User: The target is the Mth938-like domain-containing protein from Neisseriaceae.

Target sequence: MDFVEQDLSQVLTVQSYRESVFEIDGKSYNYPIILGKQIFRLPEKQVADLTLESFQAALNAGATLIIIGTGTQHQFLPFIVQAQLSQHGVGVECMNTAAACRTLAMVQSEGRNVWAWLFN

Starting nanobody, numbered sequentially along the chain: EVQLQASGGGLVQAGGSLRLSCAASGRTSNIIRSAWFRQAPGKEREFVTAIVGLNGSPSYTDSVKGRFTISRDNAKNTVYLEMNSLKPEDTAVYYCATRGPEDDGKPDEFGLKVYWGQGTQVTVSS

Predicted structure:
């Protein structure tokens, strides 16, 4: 992490996503990740495998928004999971992973409690 | 791309005040994170203050707390630094910086880039 990023933010920030590799805090992640208060390996293999339980850590942390980066191709979260998140007061947005990184940076700038599930 | 224009510097006596401005321009000049840095003669550039997002709390280096205030006007896409109770030790070139997405025409990739203004001189005489 360079001077400006350390000085400008206390929030974990995706610095780049190129060739399916995330760069965060000067470290590279070449696998799917969950970005919340810290970084976790994303265990599910595809968006269709996600359930309400997949998001339990974000729910416990009081997240109001979940961003899902679906990899190179846009994919959809199953409707039942989306409805369940909505009943818990949590919005969810699905988009390809590059778009997800751009949206995450914007939402973090707004100070919103956001978590991300990022497939690469 | 984002271009930053810093202004408002000048010569002031100790105990005086100045207001610096940093205007961002460009087609997608959304300022995500903004900061002020300064570089005194013979010293490395150092962090002064930052503001993150619409609802983010400002942060300040210890030597300016209580004397300097950062603020942002999103409608004008401008960041301000109010400097009060200025000391000779505050003499420096002040740089604004913002961090935002790089627009490199590659929609399948993402990167953040730091954009720097050219700086504005602040000189505090004793």
């Amino acid at each position: 992490m360079d001077f400006v990023e350390q000085d400008l933010s206390q929030v974990l920030t995706v610095q780049s996503y190129r060739e399916s590799v995330f760069e965060i805090d000067g470290k590279s992640y070449n696998y799917p990740i969950i970005l919340g208060k810290q970084i976790f390996r994303l265990p599910e293999k595809q968006v269709a495998d996600l359930t309400l339980e997949s998001f339990q850590a974000a729910l416990n942390a009081g997240a109001t928004l979940i961003i899902i980066g679906t990899g190179t191709q846009h994919q959809f979260l199953p409707f039942i999971v989306q409805a369940q998140l909505s009943q818990h007061g949590v919005g969810v947005e699905c988009m390809n992973t590059a778009a997800a990184c751009r949206t995450l940076a914007m939402v973090q700038s707004e100070g919103r409690n956001v978590w991300a599930w990022l497939f690469n | 791309e984002v271009q930053l224009q810093a202004s408002g510097g000048g010569l002031v006596q100790a105990g005086g005040s100045l207001r610096l401005s940093c205007a961002a321009s460009g087609r997608t000049s959304n300022i995500i994170r903004s900061a002020w840095f300064r570089q005194a003669p013979g010293k490395e550039r150092e962090f002064v203050t930052a503001i993150v997002g619409l609802n983010g709390s400002p942060s300040y280096t210890d030597s300016v707390k209580g004397r300097f205030t950062i603020s942002r006007d999103n409608a004008k896409n401008t960041v301000y630094l109010e400097m009060n109770s200025l000391k000779p030790e505050d003499t420096a070139v002040y740089y604004c910086a913002t961090r935002g997405p790089e627009d490199d025409g590659k929609p399948d990739e993402f990167g953040l880039k730091v954009y720097w203004g050219q700086g504005t001189q602040v000189t505090v005489s004793s």

Model: All structures and outcomes here are computed, and no binding has been measured.

User: What does Gly53Asn + Asn55Glu do in the binder's CDR2?

Model: The candidate ranks about level with the starting design, which remains the template. Neither position had a steady contact. Asn53 now rests against target Ser109, while Glu55 still finds no partner.

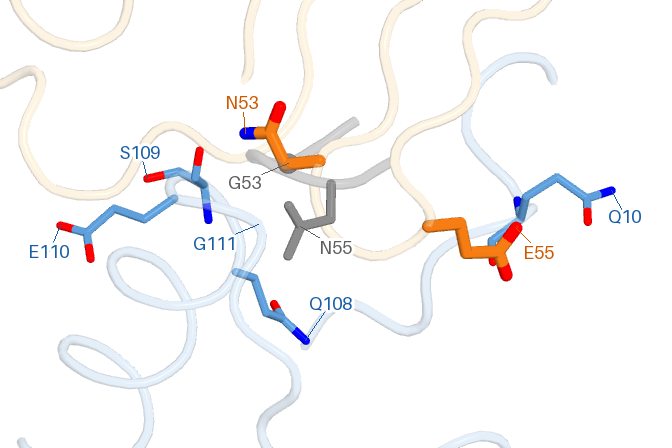
Gly53Asn + Asn55Glu near target Ser109 and Glu110, with the old binder overlaid on the new pose; close-ups show old side chains gray, new ones orange and target residues blue. Each close-up shows one of several predicted models, with close polar atoms joined by dashes; the text counts only contacts that most of the models share.

User: And Asn30Gln + Phe110Met?

Model: The modelled interface is about as good, so the template stays. In CDR1, Gln30 meets target Met106 as Asn30 did. In CDR3, Met110 drops the ring's contacts with target Ser16 and Ala105 but keeps Val14, Cys101, Arg102 and the backbone hydrogen bond to Tyr17. A flexible hydrophobic chain seems an adequate stand-in here.

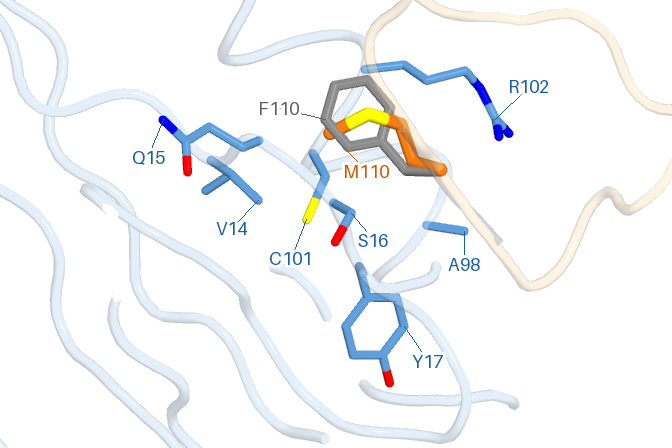
Phe110Met among target Val14, Tyr17, Cys101 and Arg102.

User: How does Arg99Tyr + Pro107Gly fare in CDR3?

Model: It ranks lower and is dropped. Arg99 formed a salt bridge with target Glu5, and Pro107 a backbone hydrogen bond with target Arg102. The candidate cannot be placed reliably, so its contacts are unknown. Losing the charge or loosening the loop could each be responsible.

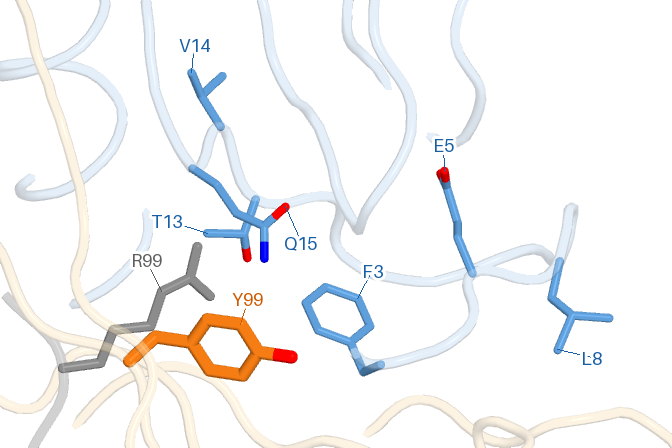
Arg99Tyr near target Phe3, Glu5 and Leu8.

User: What about Ile32Leu + Gly111Tyr?

Model: The ranking hardly moves, and the template is unchanged. Leu32 in CDR1 keeps the contact with target Ser109. In CDR3, Tyr111 lies against target Ser16 and Arg18, which glycine only grazed, but binder Glu102 and Glu109 lose their salt bridges to Arg18. Gains and losses may cancel.

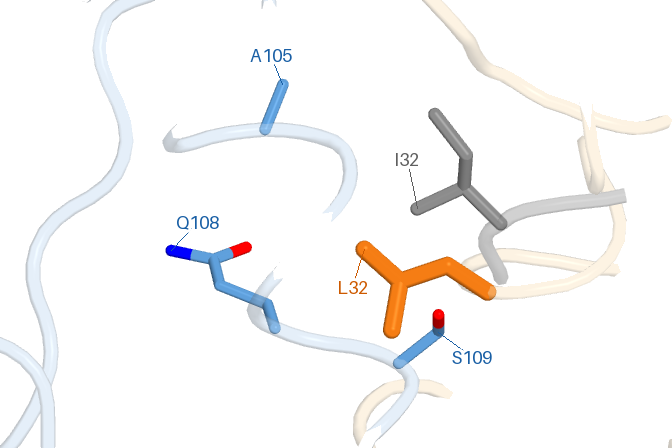
Ile32Leu beside target Ala105, Gln108 and Ser109.

User: What happens with Arg33Leu + Gly111Glu?

Model: This candidate is more likely to bind, by the model, and becomes the template. Arg33 in CDR1 made little contact, whereas Leu33 meets target Phe3, a good hydrophobic match. Glu111 lies against target Ser16 and forms a salt bridge with Arg18, while binder Glu102 loses its own. The pose also shifts, bringing binder Ile32 and Pro101 onto target Met106 and framework Phe47 onto target Leu8, so neither substitution can take sole credit.

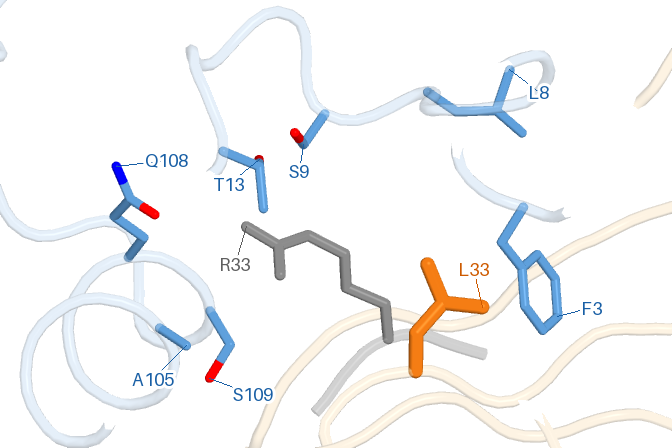
Arg33Leu with target Phe3, Leu8, Thr13 and Gln108.

User: Where does Leu54Val + Arg99Ser land?

Model: Far lower in the ranking, so it is discarded. Position 54 in CDR2 only brushes target Ser109 with either side chain. Arg99 lightly touched target Phe3, Val4 and Thr13, and serine reaches only Val4. Binder Pro101 also leaves target Met106. Such small contact changes do not explain so large a fall.

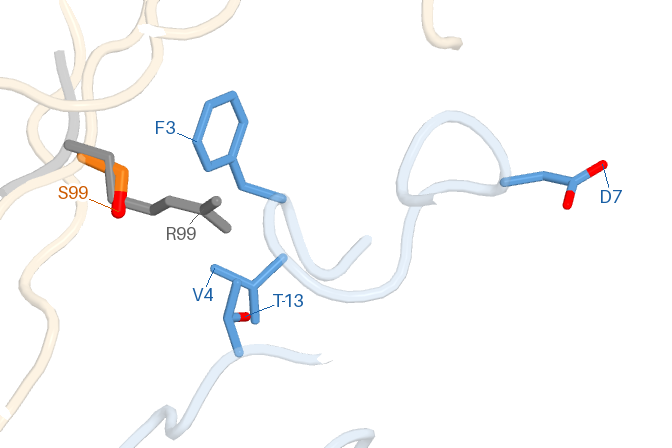
Arg99Ser near target Phe3, Val4, Asp7 and Thr13.

User: And Pro107Asp + Glu111Gln?

Model: The modelled interface holds steady, and the template stays. Asp107, like proline, just skims target Asn96 and Ala98. Gln111 remains against target Ser16 and trades the salt bridge with Arg18 for a hydrogen bond, which may be enough here.

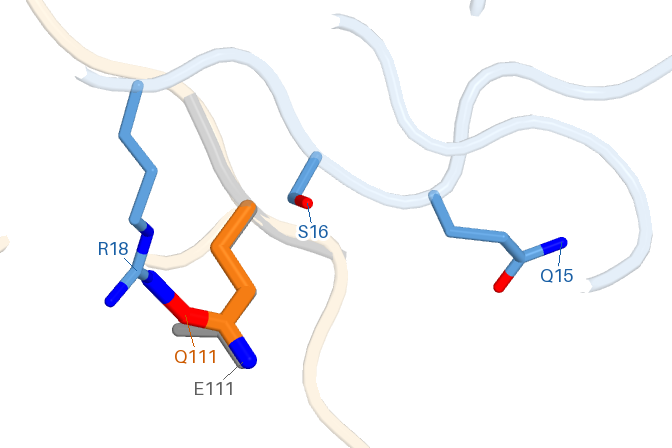
Glu111Gln beside target Gln15, Ser16 and Arg18.

User: What comes of Thr98His + Glu109Lys in CDR3?

Model: It is less likely to bind, by the model, and is set aside. His98 loses threonine's faint contact with target Phe3. Lys109 still lies against target Arg18, but two positive charges now replace a salt bridge, a plausible cause of the decline. Binder Pro101 also loses target Met106.

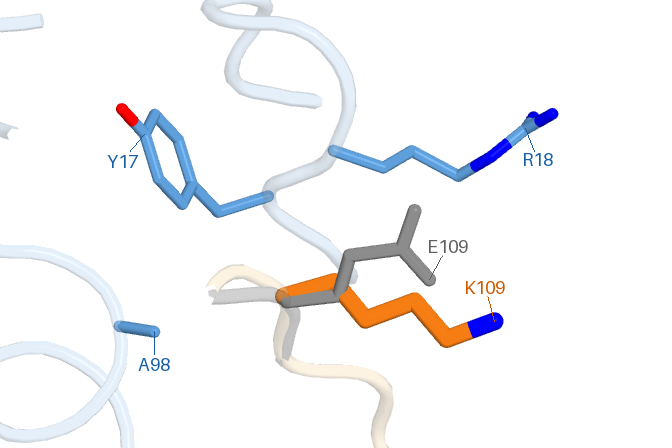
Glu109Lys near target Tyr17, Arg18 and Ala98.

User: How about Ile32Leu + Leu54Ser?

Model: The modelled interface improves, making this the template. Leu32 moves from target Met106 and Ser109 to Ala105 and Met106, a more hydrophobic pair. Ser54 has no steady contact, but it replaces a greasy side chain that was scarcely used. Ile32Leu brought no gain in its earlier pairing, so the benefit may depend on Ser54 or the shifted pose.

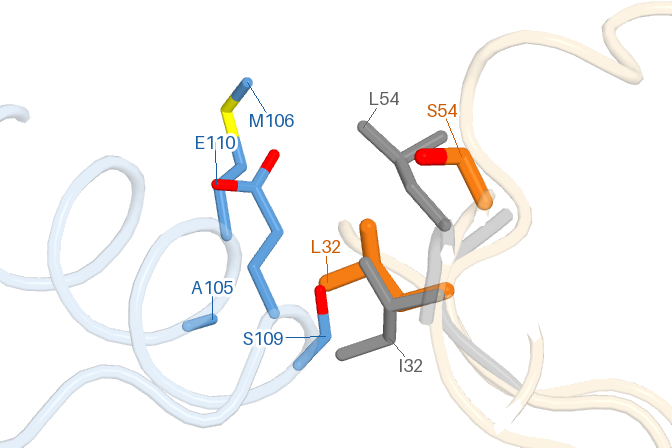
Ile32Leu + Leu54Ser along target Ala105, Met106, Ser109 and Glu110.

User: What does Glu102Tyr + Phe110Asp do?

Model: The candidate ranks far lower and is not kept. Binder Glu102 had no steady partner, but Phe110 nestled among target Val14, Ser16, Cys101, Arg102 and Ala105. No dependable pose emerges for the candidate. The likelier cause is putting a short, charged side chain into that largely hydrophobic spot, though the substitutions are not separated.

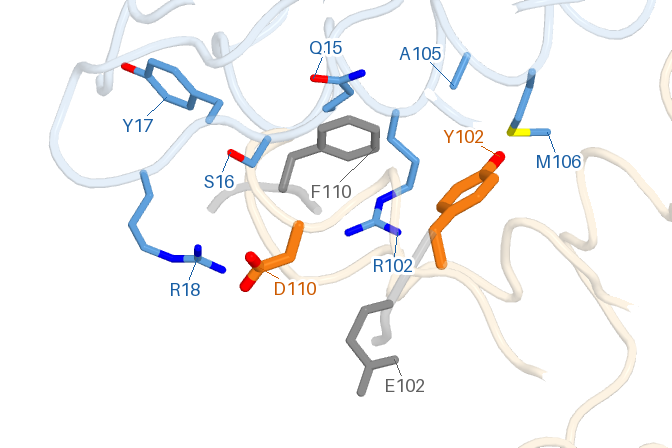
Glu102Tyr + Phe110Asp overlaid on the earlier pose, with target Ser16, Tyr17, Arg102 and Ala105.

User: And Leu32Val + Val52Ser?

Model: It ranks higher and takes over as the template. Val32 keeps target Ala105 and Met106 and adds a backbone hydrogen bond to Ser109. In CDR2, Val52 simply leaned on that serine, whereas Ser52 hydrogen-bonds to it and also reaches target Glu110. Binder Ser54 now meets target Met106, and Asn55 meets Glu110. Smaller side chains probably let both loops settle against this helix.

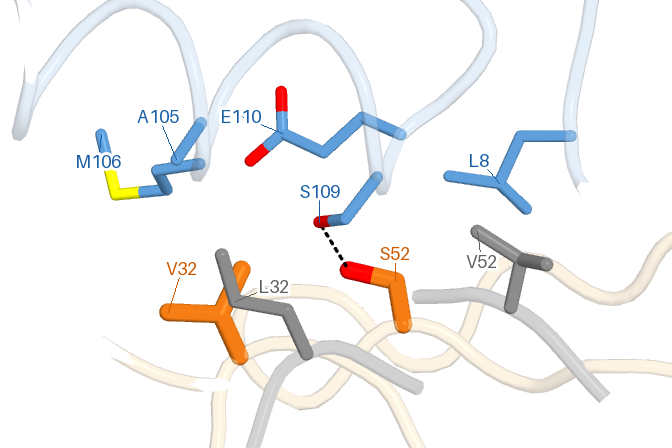
Leu32Val + Val52Ser against target Ala105, Met106, Ser109 and Glu110.

User: What is the effect of Ser52Gly + Glu111Gln?

Model: The modelled interface deteriorates, so the template stands. Gly52 loses serine's hydrogen bond to target Ser109. Although binder Gly53 gains a backbone bond there, Ser54 and Asn55 come away from the helix. Gln111 keeps target Ser16 but this time makes no bond to Arg18. Either loss could matter.

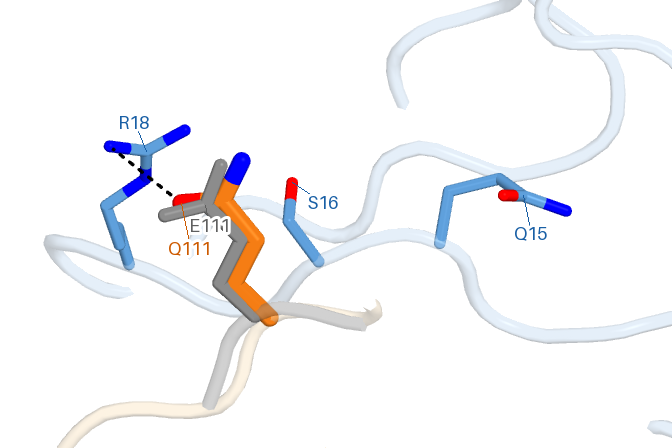
Glu111Gln with target Gln15, Ser16 and Arg18.

User: How does Pro107Lys + Asp108Gln compare?

Model: It ranks much the same, leaving the template in place. Lys107 gives up proline's backbone hydrogen bond to target Arg102 and only skirts the surface. Asp108 grazed target Tyr17 and Ala98, while Gln108 reaches Thr72. This stretch of CDR3 appears fairly tolerant.

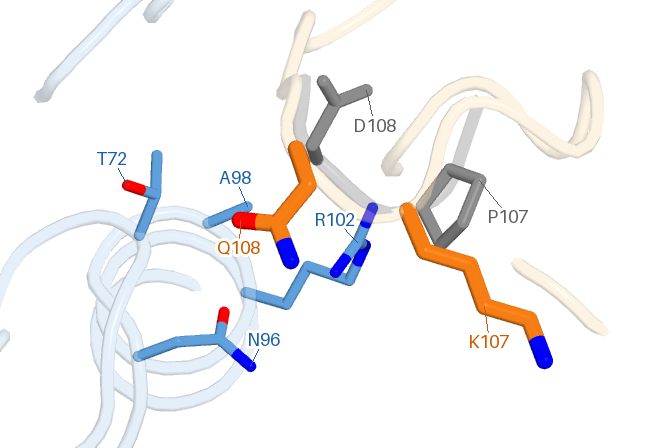
Pro107Lys + Asp108Gln near target Thr72, Asn96, Ala98 and Arg102.

User: What about Gly53Met + Asn55Gln?

Model: The model rates it less likely to bind, and it is dropped. Gln55 keeps asparagine's contact with target Glu110, but Met53 loses glycine's light touch on Ser109 and finds nothing else. Binder Ser52 loses its hydrogen bond to Ser109, and Ser54 leaves target Met106. The added bulk may disturb the way CDR2 now sits.

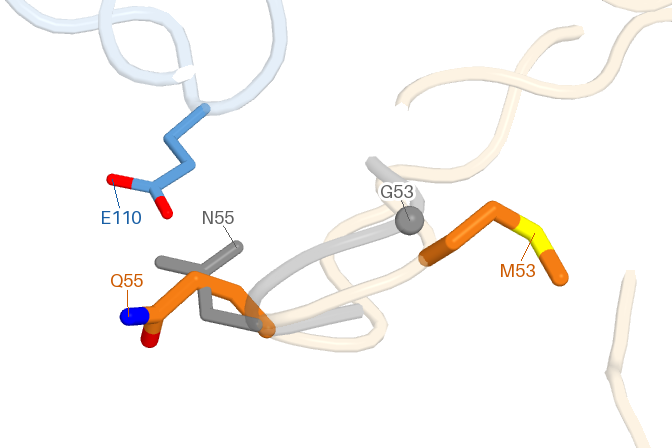
Gly53Met + Asn55Gln near target Glu110.

User: And Glu111Gln + Leu112Trp in CDR3?

Model: The modelled interface deteriorates sharply, so the template stays. Trp112 keeps leucine's packing and backbone pairing with target Gln15, adding contact with Ala105 and a hydrogen bond to the backbone of Val14. Binder Arg99 gains a salt bridge with target Glu5. However, Gln111 loses target Arg18, and binder Val32 loses its bond to target Ser109. Glu111Gln cost less in its other pairings, which casts suspicion on the large tryptophan despite its extra contacts.

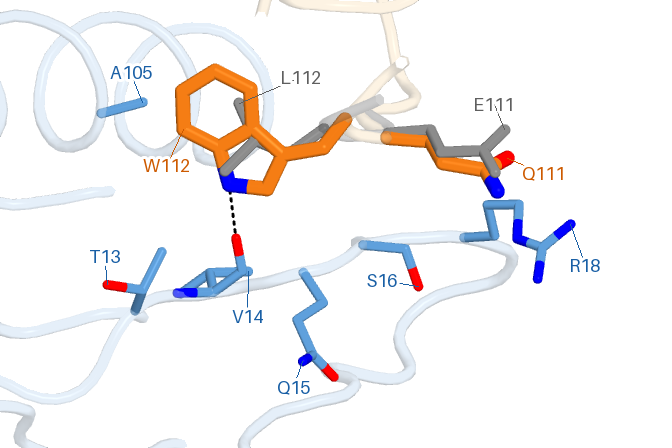
Glu111Gln + Leu112Trp with target Val14, Gln15, Arg18 and Ala105.

User: What happens with Pro101Gln + Phe110Leu?

Model: The candidate ranks lower and is not adopted. Gln101 touches target Arg102, as proline did. Leu110 loses target Gln15 but keeps the ring's other partners, and framework Phe37 and Arg45 gain contacts with target Leu8 and Phe3, respectively. The contacts give no clear explanation; leucine may fill the site less well, or the loop may miss proline's stiffness.

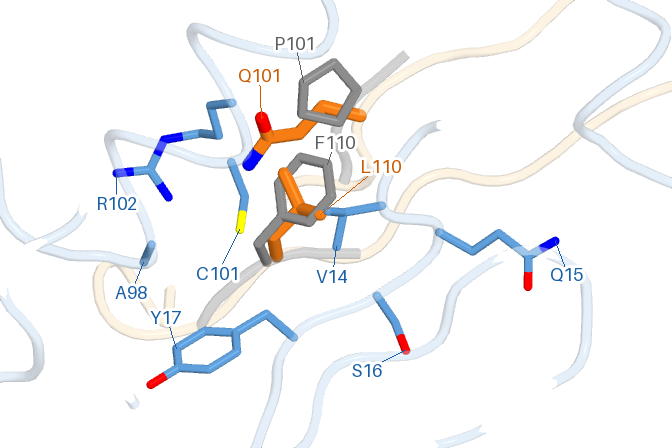
Pro101Gln + Phe110Leu among target Val14, Gln15, Cys101 and Arg102.

User: Which design is best overall?

Model: The template carrying Ile32Val + Arg33Leu + Val52Ser + Leu54Ser + Gly111Glu. It ranks far higher than the start, and its interface is predicted with confidence.

Its sequence is: EVQLQASGGGLVQAGGSLRLSCAASGRTSNIVLSAWFRQAPGKEREFVTAISGSNGSPSYTDSVKGRFTISRDNAKNTVYLEMNSLKPEDTAVYYCATRGPEDDGKPDEFELKVYWGQGTQVTVSS

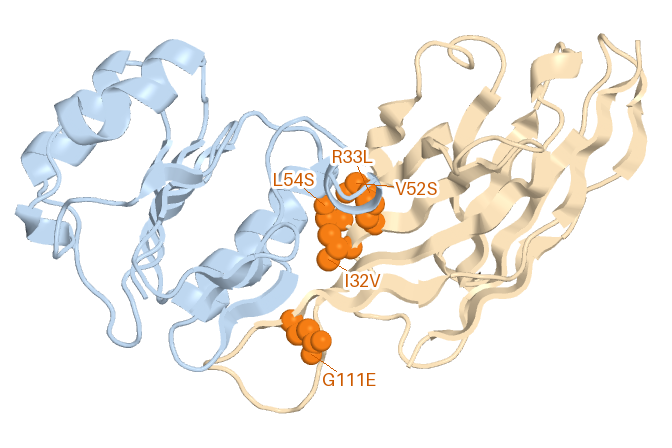
The final complex, with the target pale blue, the binder pale orange and side chains that differ from the start as orange spheres.

User: What does this target want from a binder?

Model: The predictions favor a CDR3 that runs along the target's strand, with binder positions 110 and 112 pairing by backbone with target Tyr17 and Gln15. Position 110 suits a sizeable hydrophobic side chain, phenylalanine or perhaps methionine, between that strand and target Cys101 and Arg102. Glutamates at binder 109 and 111 complement target Arg18. Binder Arg99, which finally forms a salt bridge with target Asp7, seems worth keeping, since both candidates replacing it rank lower.

Along the target's helix, the predictions favor compact residues. Binder Val32 covers target Ala105 and Met106, and Leu33 lies against target Leu8 and Ser109. Serines at binder 52 and 54 hydrogen-bond to target Ser109 and Glu110, respectively.

They disfavor candidates with a positive charge at binder 109, aspartate at 110, glycine at 52, or bulky residues such as Met53 and Trp112. Because every substitution comes paired with another, these preferences remain inferences.